The target is glucose-inhibited division protein A from Enterobacteriaceae, or possibly a single domain of it. The site is a mostly helical surface bordered by loops, and the binder is an antibody Fv made of a heavy chain (HC) and a light chain (LC).

Target sequence: MRSKSSWRNENTLLPATLDYRQVSGLSNEVIAKLNDHKPASIGQASRISGVTPAAISILLVWLKKQGMLRRSA

Starting design: VH: QVQLQQPGADLVRPGVSVKLSCKASGYTFTNHDMNWVKQRPGQGLEWIGMISPSRDKTRLSQKFKDKATLTVDKSSSTAYMQLSSPTSEDSAVYYCARENGPSFALDYWGQGTLVTVSA VL: DIVLTQSPASLTVSLGQRATISCRASKSVDVGILSVLEWYQQKPGQPPKLLIYRASNLESGIPARFSGSGSRTDFTLTINPVEADDVATYYCQQLADLPDTFGGGTKLEIK

A model of the two together, with the target as the first chain:
């Protein structure tokens, strides 16, 4: 069964000042795209070309480990 | 090539704090979180906590928040765990283990330090 | 805390047979599309050794007779065929939610 929780995370906020080079497990291409676009949320990040569902999952785990998971209202 | 070097044993008197070391080599120390795991004799594995050397950020299991302190020395690529106020319940093997970012798995482990707290 | 319950606690198999070890989580260990569930082998006097990461991915250098499957809360490690070198205790671990937790272990023996 596919997990439905990944898309329900789309309103999770991303810190405006996050340097994605700090996120272990992201490819250099994904890091560059995230640093260039500076998405405000997981949903925005997931819509960037070249940012895969796996990359989003890695980012979510990393945010959880850093205590940075927050949602927009 | 990746190695995590730990002393084999440490005999500790009750109440005398001990600082365990884990010297890393064969990789860029700041690119990987370092985890600490406790295993009492004949028992399972218990996560103590982790430290992110690049961010100097620690996360500890609640059980260990008043028992363990995690630090790093980036210049020597060495992670440390200090056990405060040891009791016989702290007698165990303590492992350091490197976390792989993409997998989140502990891909390399030290040989462990056997801490014995004399009764 | 996410509790990982392994079954059986111990298991005895013949050489060449299939061994199946279960790990059940009290809460889903999926984060996005990834199941953050690991499997380790530990032999007496040695540190644990990574076998499988993210539920089903074989770690480099581990024989293909080890495999993992499952998602959400139910996971399986399969060893087929079992060889003498596989006598060990096997642990699952989750990193989906802090604190990280391990299963209680499954001891594999050869009869």
């Amino acid at each position: 069964m596919r997990s439905k929780s990944s898309w329900r995370n789309e309103n999770t906020l991303l810190p405006a000042t996050l340097d994605y080079r700090q996120v272990s497990g992201l490819s250099n291409e994904v890091i560059a795209k995230l640093n260039d676009h500076k998405p405000a949320s997981i949903g925005q990040a997931s819509r960037i070309s070249g940012v895969t569902p796996a990359a989003i999952s890695i980012l979510l785990v990393w945010l959880k480990k850093q205590g940075m998971l927050r949602r927009s209202a | 090539q990746v190695q995590l070097q730990q002393p084999g044993a440490d005999l500790v008197r009750p109440g005398v704090s001990v600082k365990l070391s884990c010297k890393a080599s064969g990789y860029t120390f700041t690119n990987h979180d370092m985890n600490w795991v406790k295993q009492r004799p004949g028992q399972g594995l218990e996560w103590i906590g982790m430290i992110s050397p690049s961010r100097d950020k620690t996360r500890l299991s609640q059980k260990f928040k008043d028992k363990a302190t995690l630090t790093v020395d980036k210049s020597s690529s060495t992670a440390y765990m200090q056990l405060s106020s040891p009791t016989s319940e702290d007698s165990a093997v303590y492992y350091c283990a490197r976390e792989n970012g993409p997998s989140f798995a502990l891909d390399y482990w030290g040989q462990g330090t056997l801490v014995t707290v004399s009764a | 805390d996410i509790v990982l319950t392994q079954s059986p606690a111990s298991l005895t198999v013949s050489l060449g047979q299939r061994a199946t070890i279960s790990c059940r989580a009290s809460k889903s260990v999926d984060v996005g599309i990834l199941s953050v569930l690991e499997w380790y082998q530990q032999k007496p006097g040695q540190p644990p050794k990574l076998l499988i990461y993210r539920a089903s991915n074989l770690e480099s250098g581990i024989p293909a007779r080890f495999s993992g499957s499952g998602s959400r809360t139910d996971f399986t490690l399969t060893i087929n065929p079992v060889e003498a070198d596989d006598v060990a205790t096997y642990y699952c671990q989750q990193l989906a939610d802090l604190p990280d937790t391990f299963g209680g272990g499954t001891k594999l023996e050869i009869k």

Numbering runs sequentially along each chain and follows no antibody scheme. Binder residues carry HC or LC, and unprefixed residues belong to the target. Nothing here rests on a binding measurement: every structure and effect is a prediction.

At the start, HC D33 and HC E99 form salt bridges with K65, while CDR-H2 makes hydrogen bonds to Q22 and Q66. HC F104 and LC V31 cover a hydrophobic patch formed by I58, L60 and V61. CDR-L1 continues along P53, A54 and S57, and HC P102 rests against a target loop at G25.

## HC G101S

What happens when a glycine in CDR-H3 becomes serine, in HC G101S? Predicted binding stays about the same. The glycine only grazes S24 and G25, whereas serine sits against S24 and hydrogen bonds to its backbone. HC R59 also picks up a bond to the K64 backbone, and HC P102 reaches I58. Stripping water from the polar groups may cost as much as these contacts return. The starting design remains the running best.

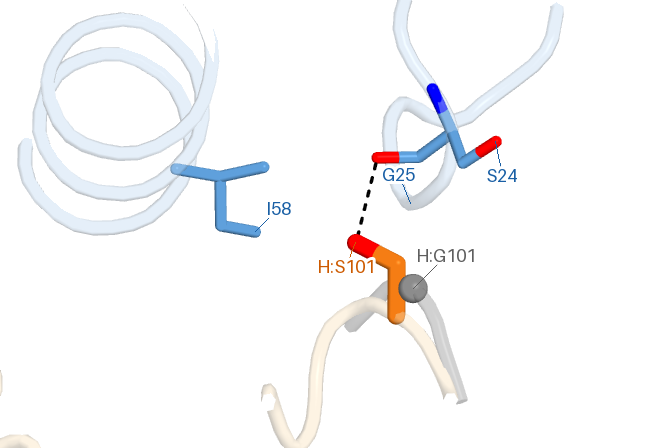
HC G101S is shown with the old side chain in gray, the new one in orange, and target residues S24, G25 and I58 in blue. These views use one predicted model apiece and draw its polar contacts as dashes; only those that persist from model to model count as bonds in the text.

## HC S54R and LC I33V

How does a mutant fare that combines a longer side chain, HC S54R, with a shorter one, LC I33V? It gives a predicted gain. The serine has no lasting contact, but arginine reaches Q22. Valine does what isoleucine did, lying against P53 and A54 with a backbone hydrogen bond to S57. Elsewhere, HC S52 gains a hydrogen bond to Q66, and HC R59 to the K64 backbone.

The new contacts cluster in CDR-H2, though neither replacement is tested alone and so neither can take the credit. Both enter the running best.

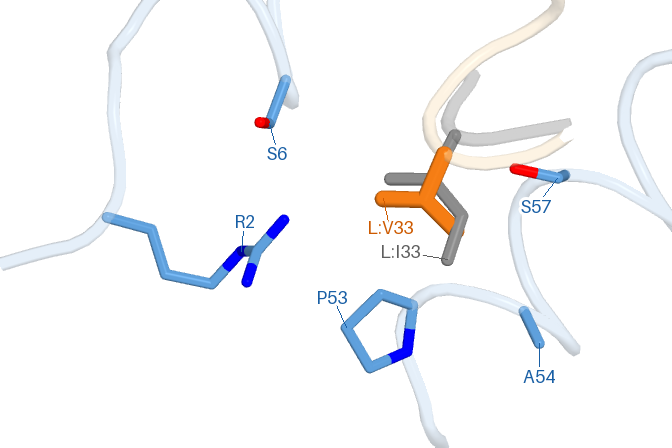
LC I33V is shown with target residues R2, S6, P53, A54 and S57.

## LC L34F

Does an aromatic ring in CDR-L1, through LC L34F, make a difference? The modelled interaction is essentially unchanged. Leucine contacts S57, and phenylalanine extends this to A54 and I58. However, the hydrogen bonds from HC S52 to Q66 and from the LC V31 backbone to S57 disappear, perhaps cancelling the wider coverage. Leucine stays.

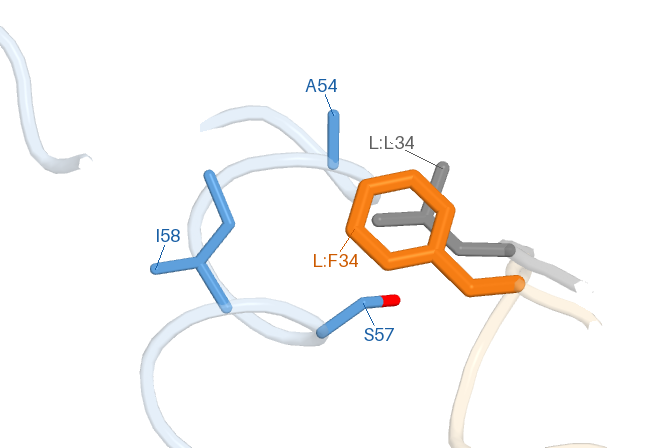
LC L34F appears beside target residues A54, S57 and I58.

## HC S52G

What if HC S52G removes a small side chain from CDR-H2? This replacement is computed to be unfavorable. The serine hydrogen bonds to Q66, while glycine makes no stable contact, and HC R55 also comes away from W62. The hydroxyl probably suits the glutamine amide, and glycine may loosen the loop as well. The running best keeps serine.

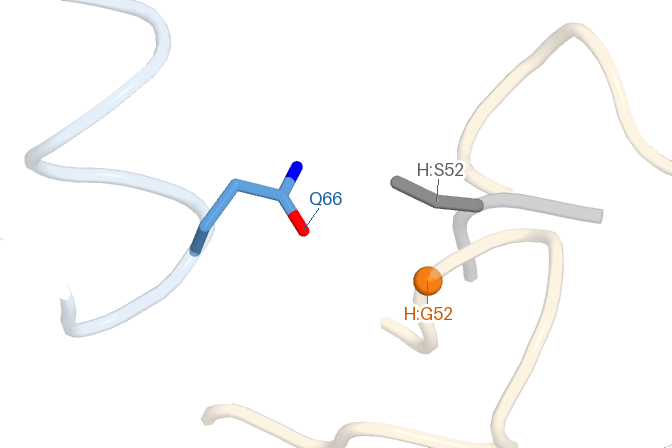
HC S52G is drawn with target residue Q66.

## HC R55K and HC P102D

What follows from exchanging one positive residue for another, HC R55K, while adding an acid, HC P102D? The pair is predicted to weaken binding. Arginine lies against W62 and Q66 and hydrogen bonds to Q66, but lysine merely brushes Q22. Proline rests on G25, whereas aspartate only skims G25 and I58.

HC K57 gains a bond to the Q66 backbone, apparently too little to compensate. Lysine lacks arginine's flat guanidinium group, and aspartate is costly to desolvate, so either could be responsible. Neither is kept.

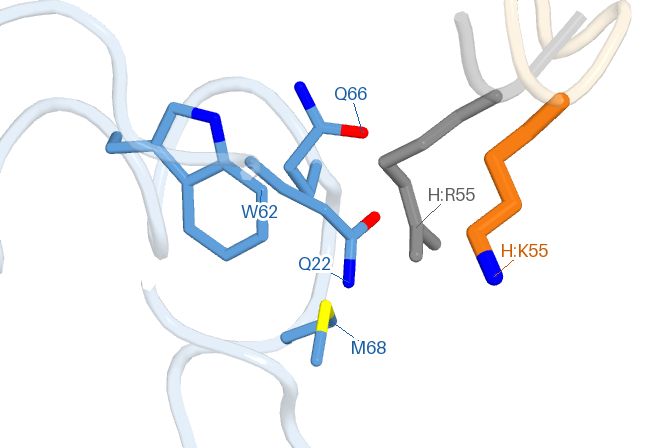
HC R55K is shown among target residues Q22, W62, Q66 and M68.

## HC G101S and LC L34V

How does HC G101S behave when paired with LC L34V? The result is a predicted loss. Serine again turns glycine's faint contact into packing and a hydrogen bond at S24, and valine touches S57 as leucine does. Around K65, the HC D33 salt bridge gives way to one from LC D100, and HC E99 packs closer.

Since the serine was neutral alone, suspicion falls on the smaller valine, but that test used an earlier design and the contacts do not settle the matter. Both replacements are dropped.

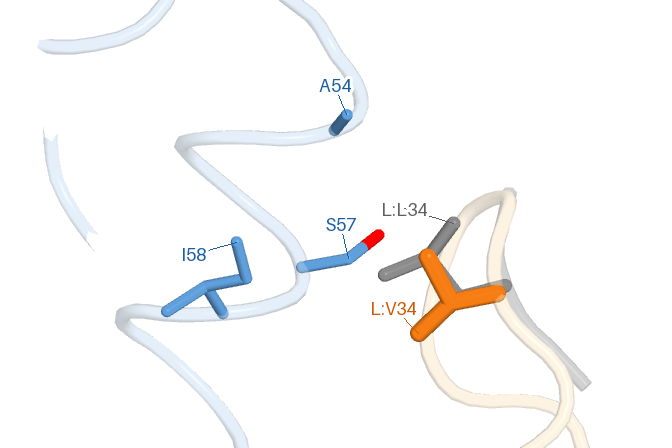
LC L34V is shown near target residues A54, S57 and I58.

## HC N31H

Does it matter if HC N31H puts a histidine in CDR-H1? The predicted effect is neutral. Both residues hydrogen bond to S24 through their own backbone, which probably explains why the side chain counts for little. Asparagine is retained.

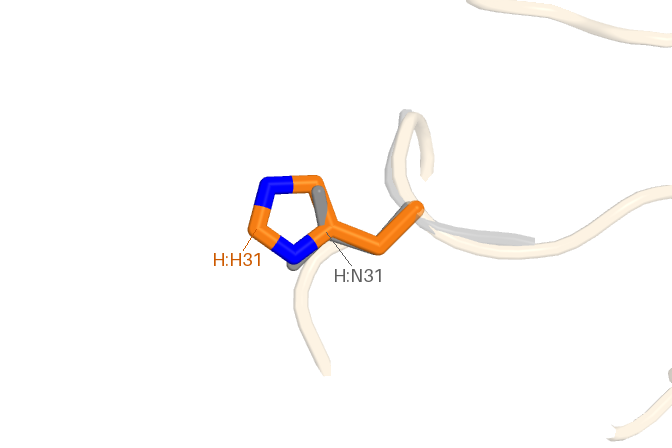
HC N31H is shown with no target residue close enough to be drawn.

## LC A96N

What does a polar amide do in CDR-L3, introduced by LC A96N? The modelled interaction gets weaker. Asparagine keeps alanine's backbone hydrogen bond to K64 and adds a side-chain bond to the same residue. Meanwhile HC D33 trades its K65 salt bridge for a hydrogen bond to Q66, HC S52 loses its bond to Q66, and HC E99 settles against K65. This rearrangement may outweigh the local addition, and alanine stays.

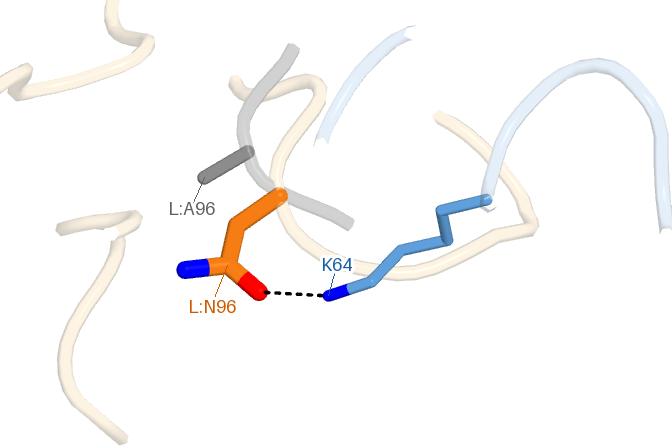
LC A96N appears with target residue K64.

## LC V33S

What happens when LC V33S exchanges a hydrophobic side chain for a hydroxyl? The predicted effect is negative. The backbone bond to S57 survives, but the packing against P53 and A54 is gone. The HC D33 salt bridge to K65 and the HC S52 bond to Q66 also vanish, although LC D97 gains a salt bridge with K64.

Isoleucine and valine both cover P53 and A54, which suggests that this nonpolar spot needs a nonpolar partner. The running best keeps valine.

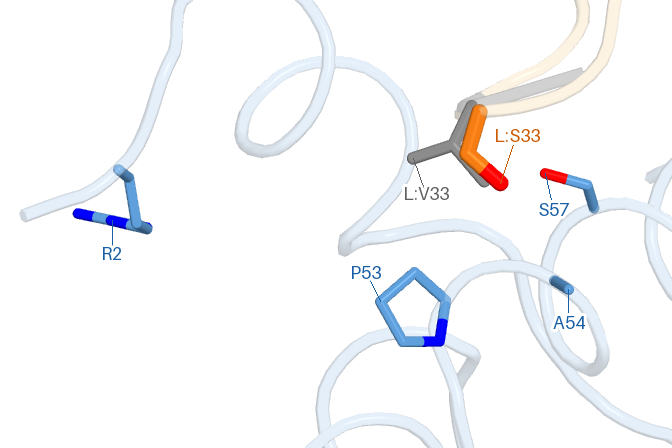
LC V33S is drawn with target residues R2, P53, A54 and S57.

## HC M50P

How does CDR-H2 respond to a proline, with HC M50P? This mutant shows a predicted loss. Methionine touches K65 only lightly in the running best, and proline has no persistent contact. HC E99 moves against K65, but HC S52 loses its bond to Q66, HC R55 its packing with W62, and HC R59 its bond to the K64 backbone. Proline restricts the backbone and lacks an amide hydrogen, so it may distort the support for the whole loop. Methionine remains.

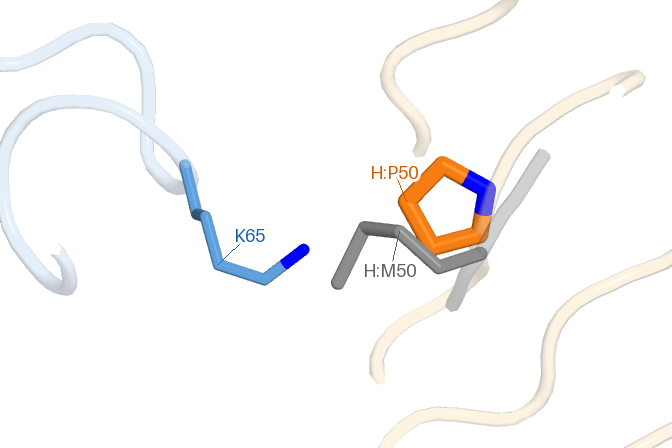
HC M50P is shown with target residue K65.

## LC G32F

What comes of replacing a CDR-L1 glycine with a bulky ring, in LC G32F? The replacement is predicted to strengthen binding. Glycine hardly reaches S57, while phenylalanine lies across P53, I56 and S57, and LC L34 gains contact with A54. The ring probably buries nonpolar helix surface that glycine leaves exposed. LC F32 joins the running best.

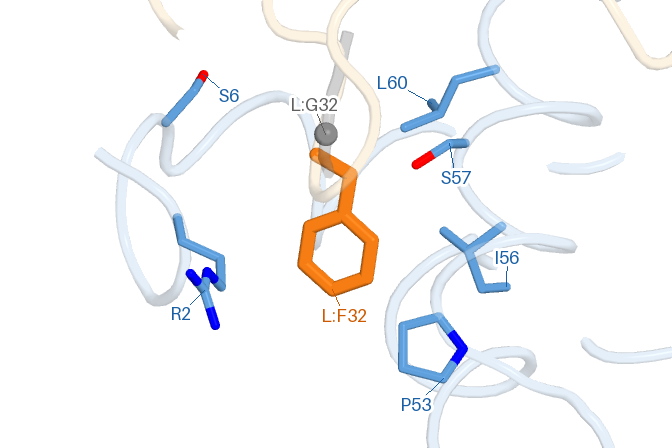
LC G32F is shown among target residues R2, S6, P53, I56, S57 and L60.

## HC S52N

How does an amide compare with a hydroxyl in HC S52N? The two are computed to bind about equally. In this running best, serine makes only slight contact with Q66. Asparagine fits more closely against it, but HC R55 loses a hydrogen bond to Q22. Taken with the glycine mutant, this suggests that either small polar side chain serves better than none. Serine is kept.

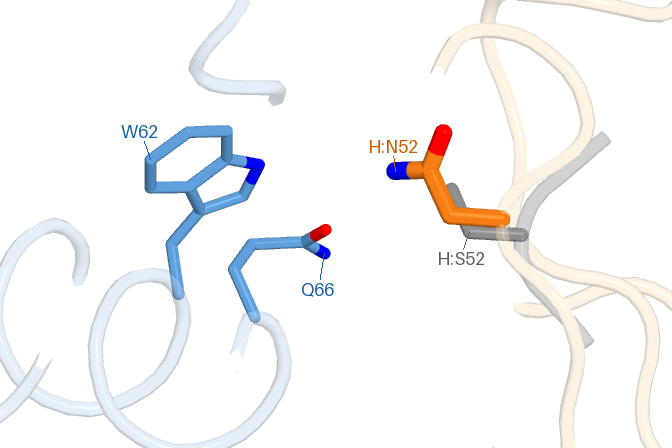
HC S52N appears beside target residues W62 and Q66.

## HC P102N

What if the proline in CDR-H3 becomes asparagine, through HC P102N? The modelled interaction gets stronger. Asparagine preserves proline's packing against G25 and adds a hydrogen bond to its backbone.

A target glycine leaves its backbone accessible, and a neutral amide seems well suited to it. Aspartate, tried earlier, has a similar shape but normally cannot donate a hydrogen bond, though it came with another replacement and the comparison is only suggestive. HC N102 is carried forward.

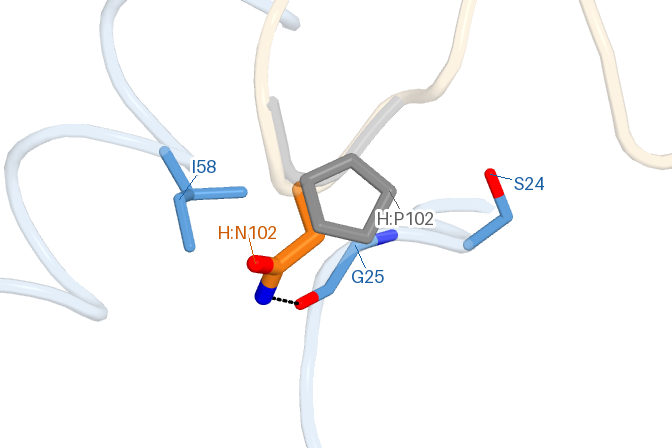
HC P102N is drawn with target residues S24, G25 and I58.

## LC V36E

What is the effect of a negative charge in CDR-L1, from LC V36E? It brings a large predicted loss. Valine just grazes V61, whereas glutamate presses against it and the binder shifts on the target. The HC N31 backbone bond to S24 is lost, as are the contacts of HC K57 with Q66 and LC F32 with W7. A longer, charged side chain against a hydrophobic residue is the likely cause of this widespread disturbance. Valine stays.

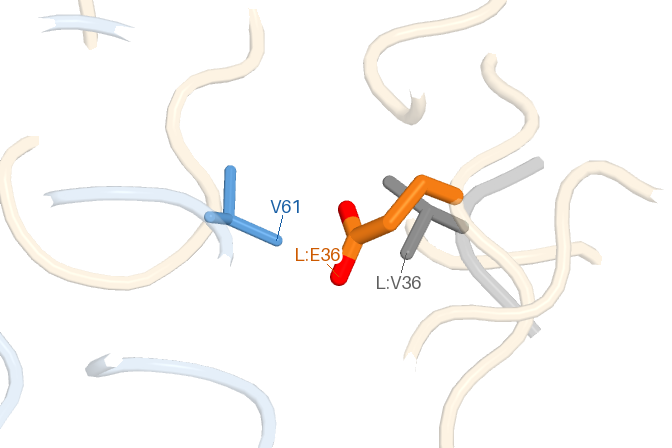
LC V36E is shown with target residue V61.

## HC R54L

Does exchanging a charged side chain for a hydrocarbon, in HC R54L, change anything? There is no appreciable predicted change. Leucine rests against Q22 just as arginine does, so this contact seems to depend on reach more than charge. The running best keeps arginine.

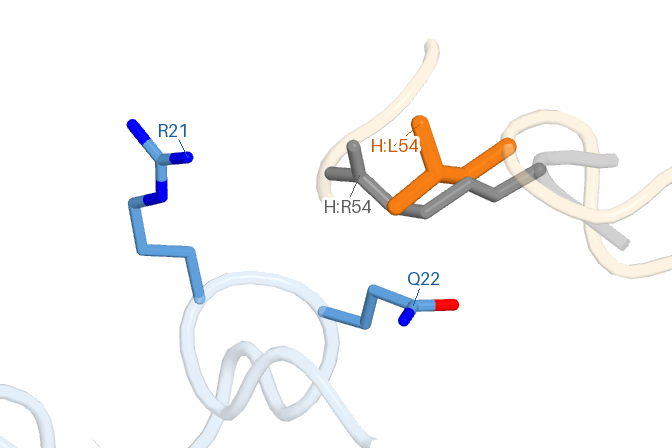
HC R54L appears with target residues R21 and Q22.

## The final design and its interface

The best design overall carries HC S54R, HC P102N, LC G32F and LC I33V. It shows a large predicted gain over the start, and its interface is modelled with confidence.

Final design: VH: QVQLQQPGADLVRPGVSVKLSCKASGYTFTNHDMNWVKQRPGQGLEWIGMISPRRDKTRLSQKFKDKATLTVDKSSSTAYMQLSSPTSEDSAVYYCARENGNSFALDYWGQGTLVTVSA VL: DIVLTQSPASLTVSLGQRATISCRASKSVDVFVLSVLEWYQQKPGQPPKLLIYRASNLESGIPARFSGSGSRTDFTLTINPVEADDVATYYCQQLADLPDTFGGGTKLEIK

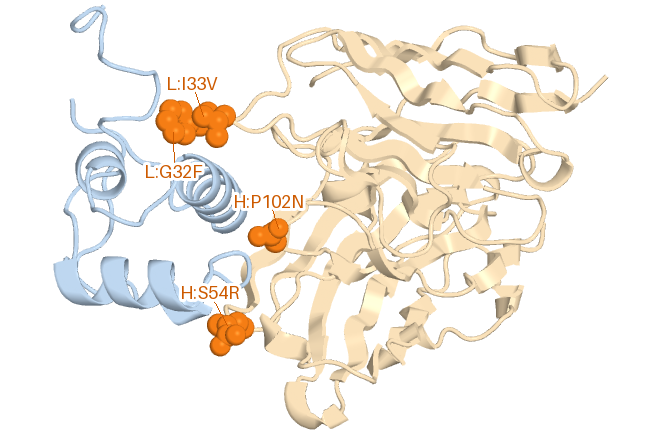
The final complex is shown with the target in pale blue, the binder in pale orange, and the side chains that differ from the start as orange spheres.

The predictions favor nonpolar cover along the helix from P53 to V61. That means an aromatic ring at LC 32, a branched hydrophobic residue at LC 33, and leucine or phenylalanine at LC 34. LC V31 and HC F104 complete this cover, though neither is varied.

Around K64, K65 and Q66, the favored design is polar. LC D97 and HC E99 supply acids for the lysines, LC A96 bonds to K64 through its backbone, and HC R59 bonds to the target backbone. A small polar residue at HC 52 and arginine at HC 55 meet Q66. Toward Q22 and G25, the models favor asparagine at HC 102 and accept either arginine or leucine at HC 54.

Above all, the predictions argue against an acid at LC 36, beside V61. They also disfavor serine at LC 33, asparagine at LC 96, proline at HC 50 and glycine at HC 52. An added contact looks most promising when it matches the local chemistry and leaves the rest of the interface intact.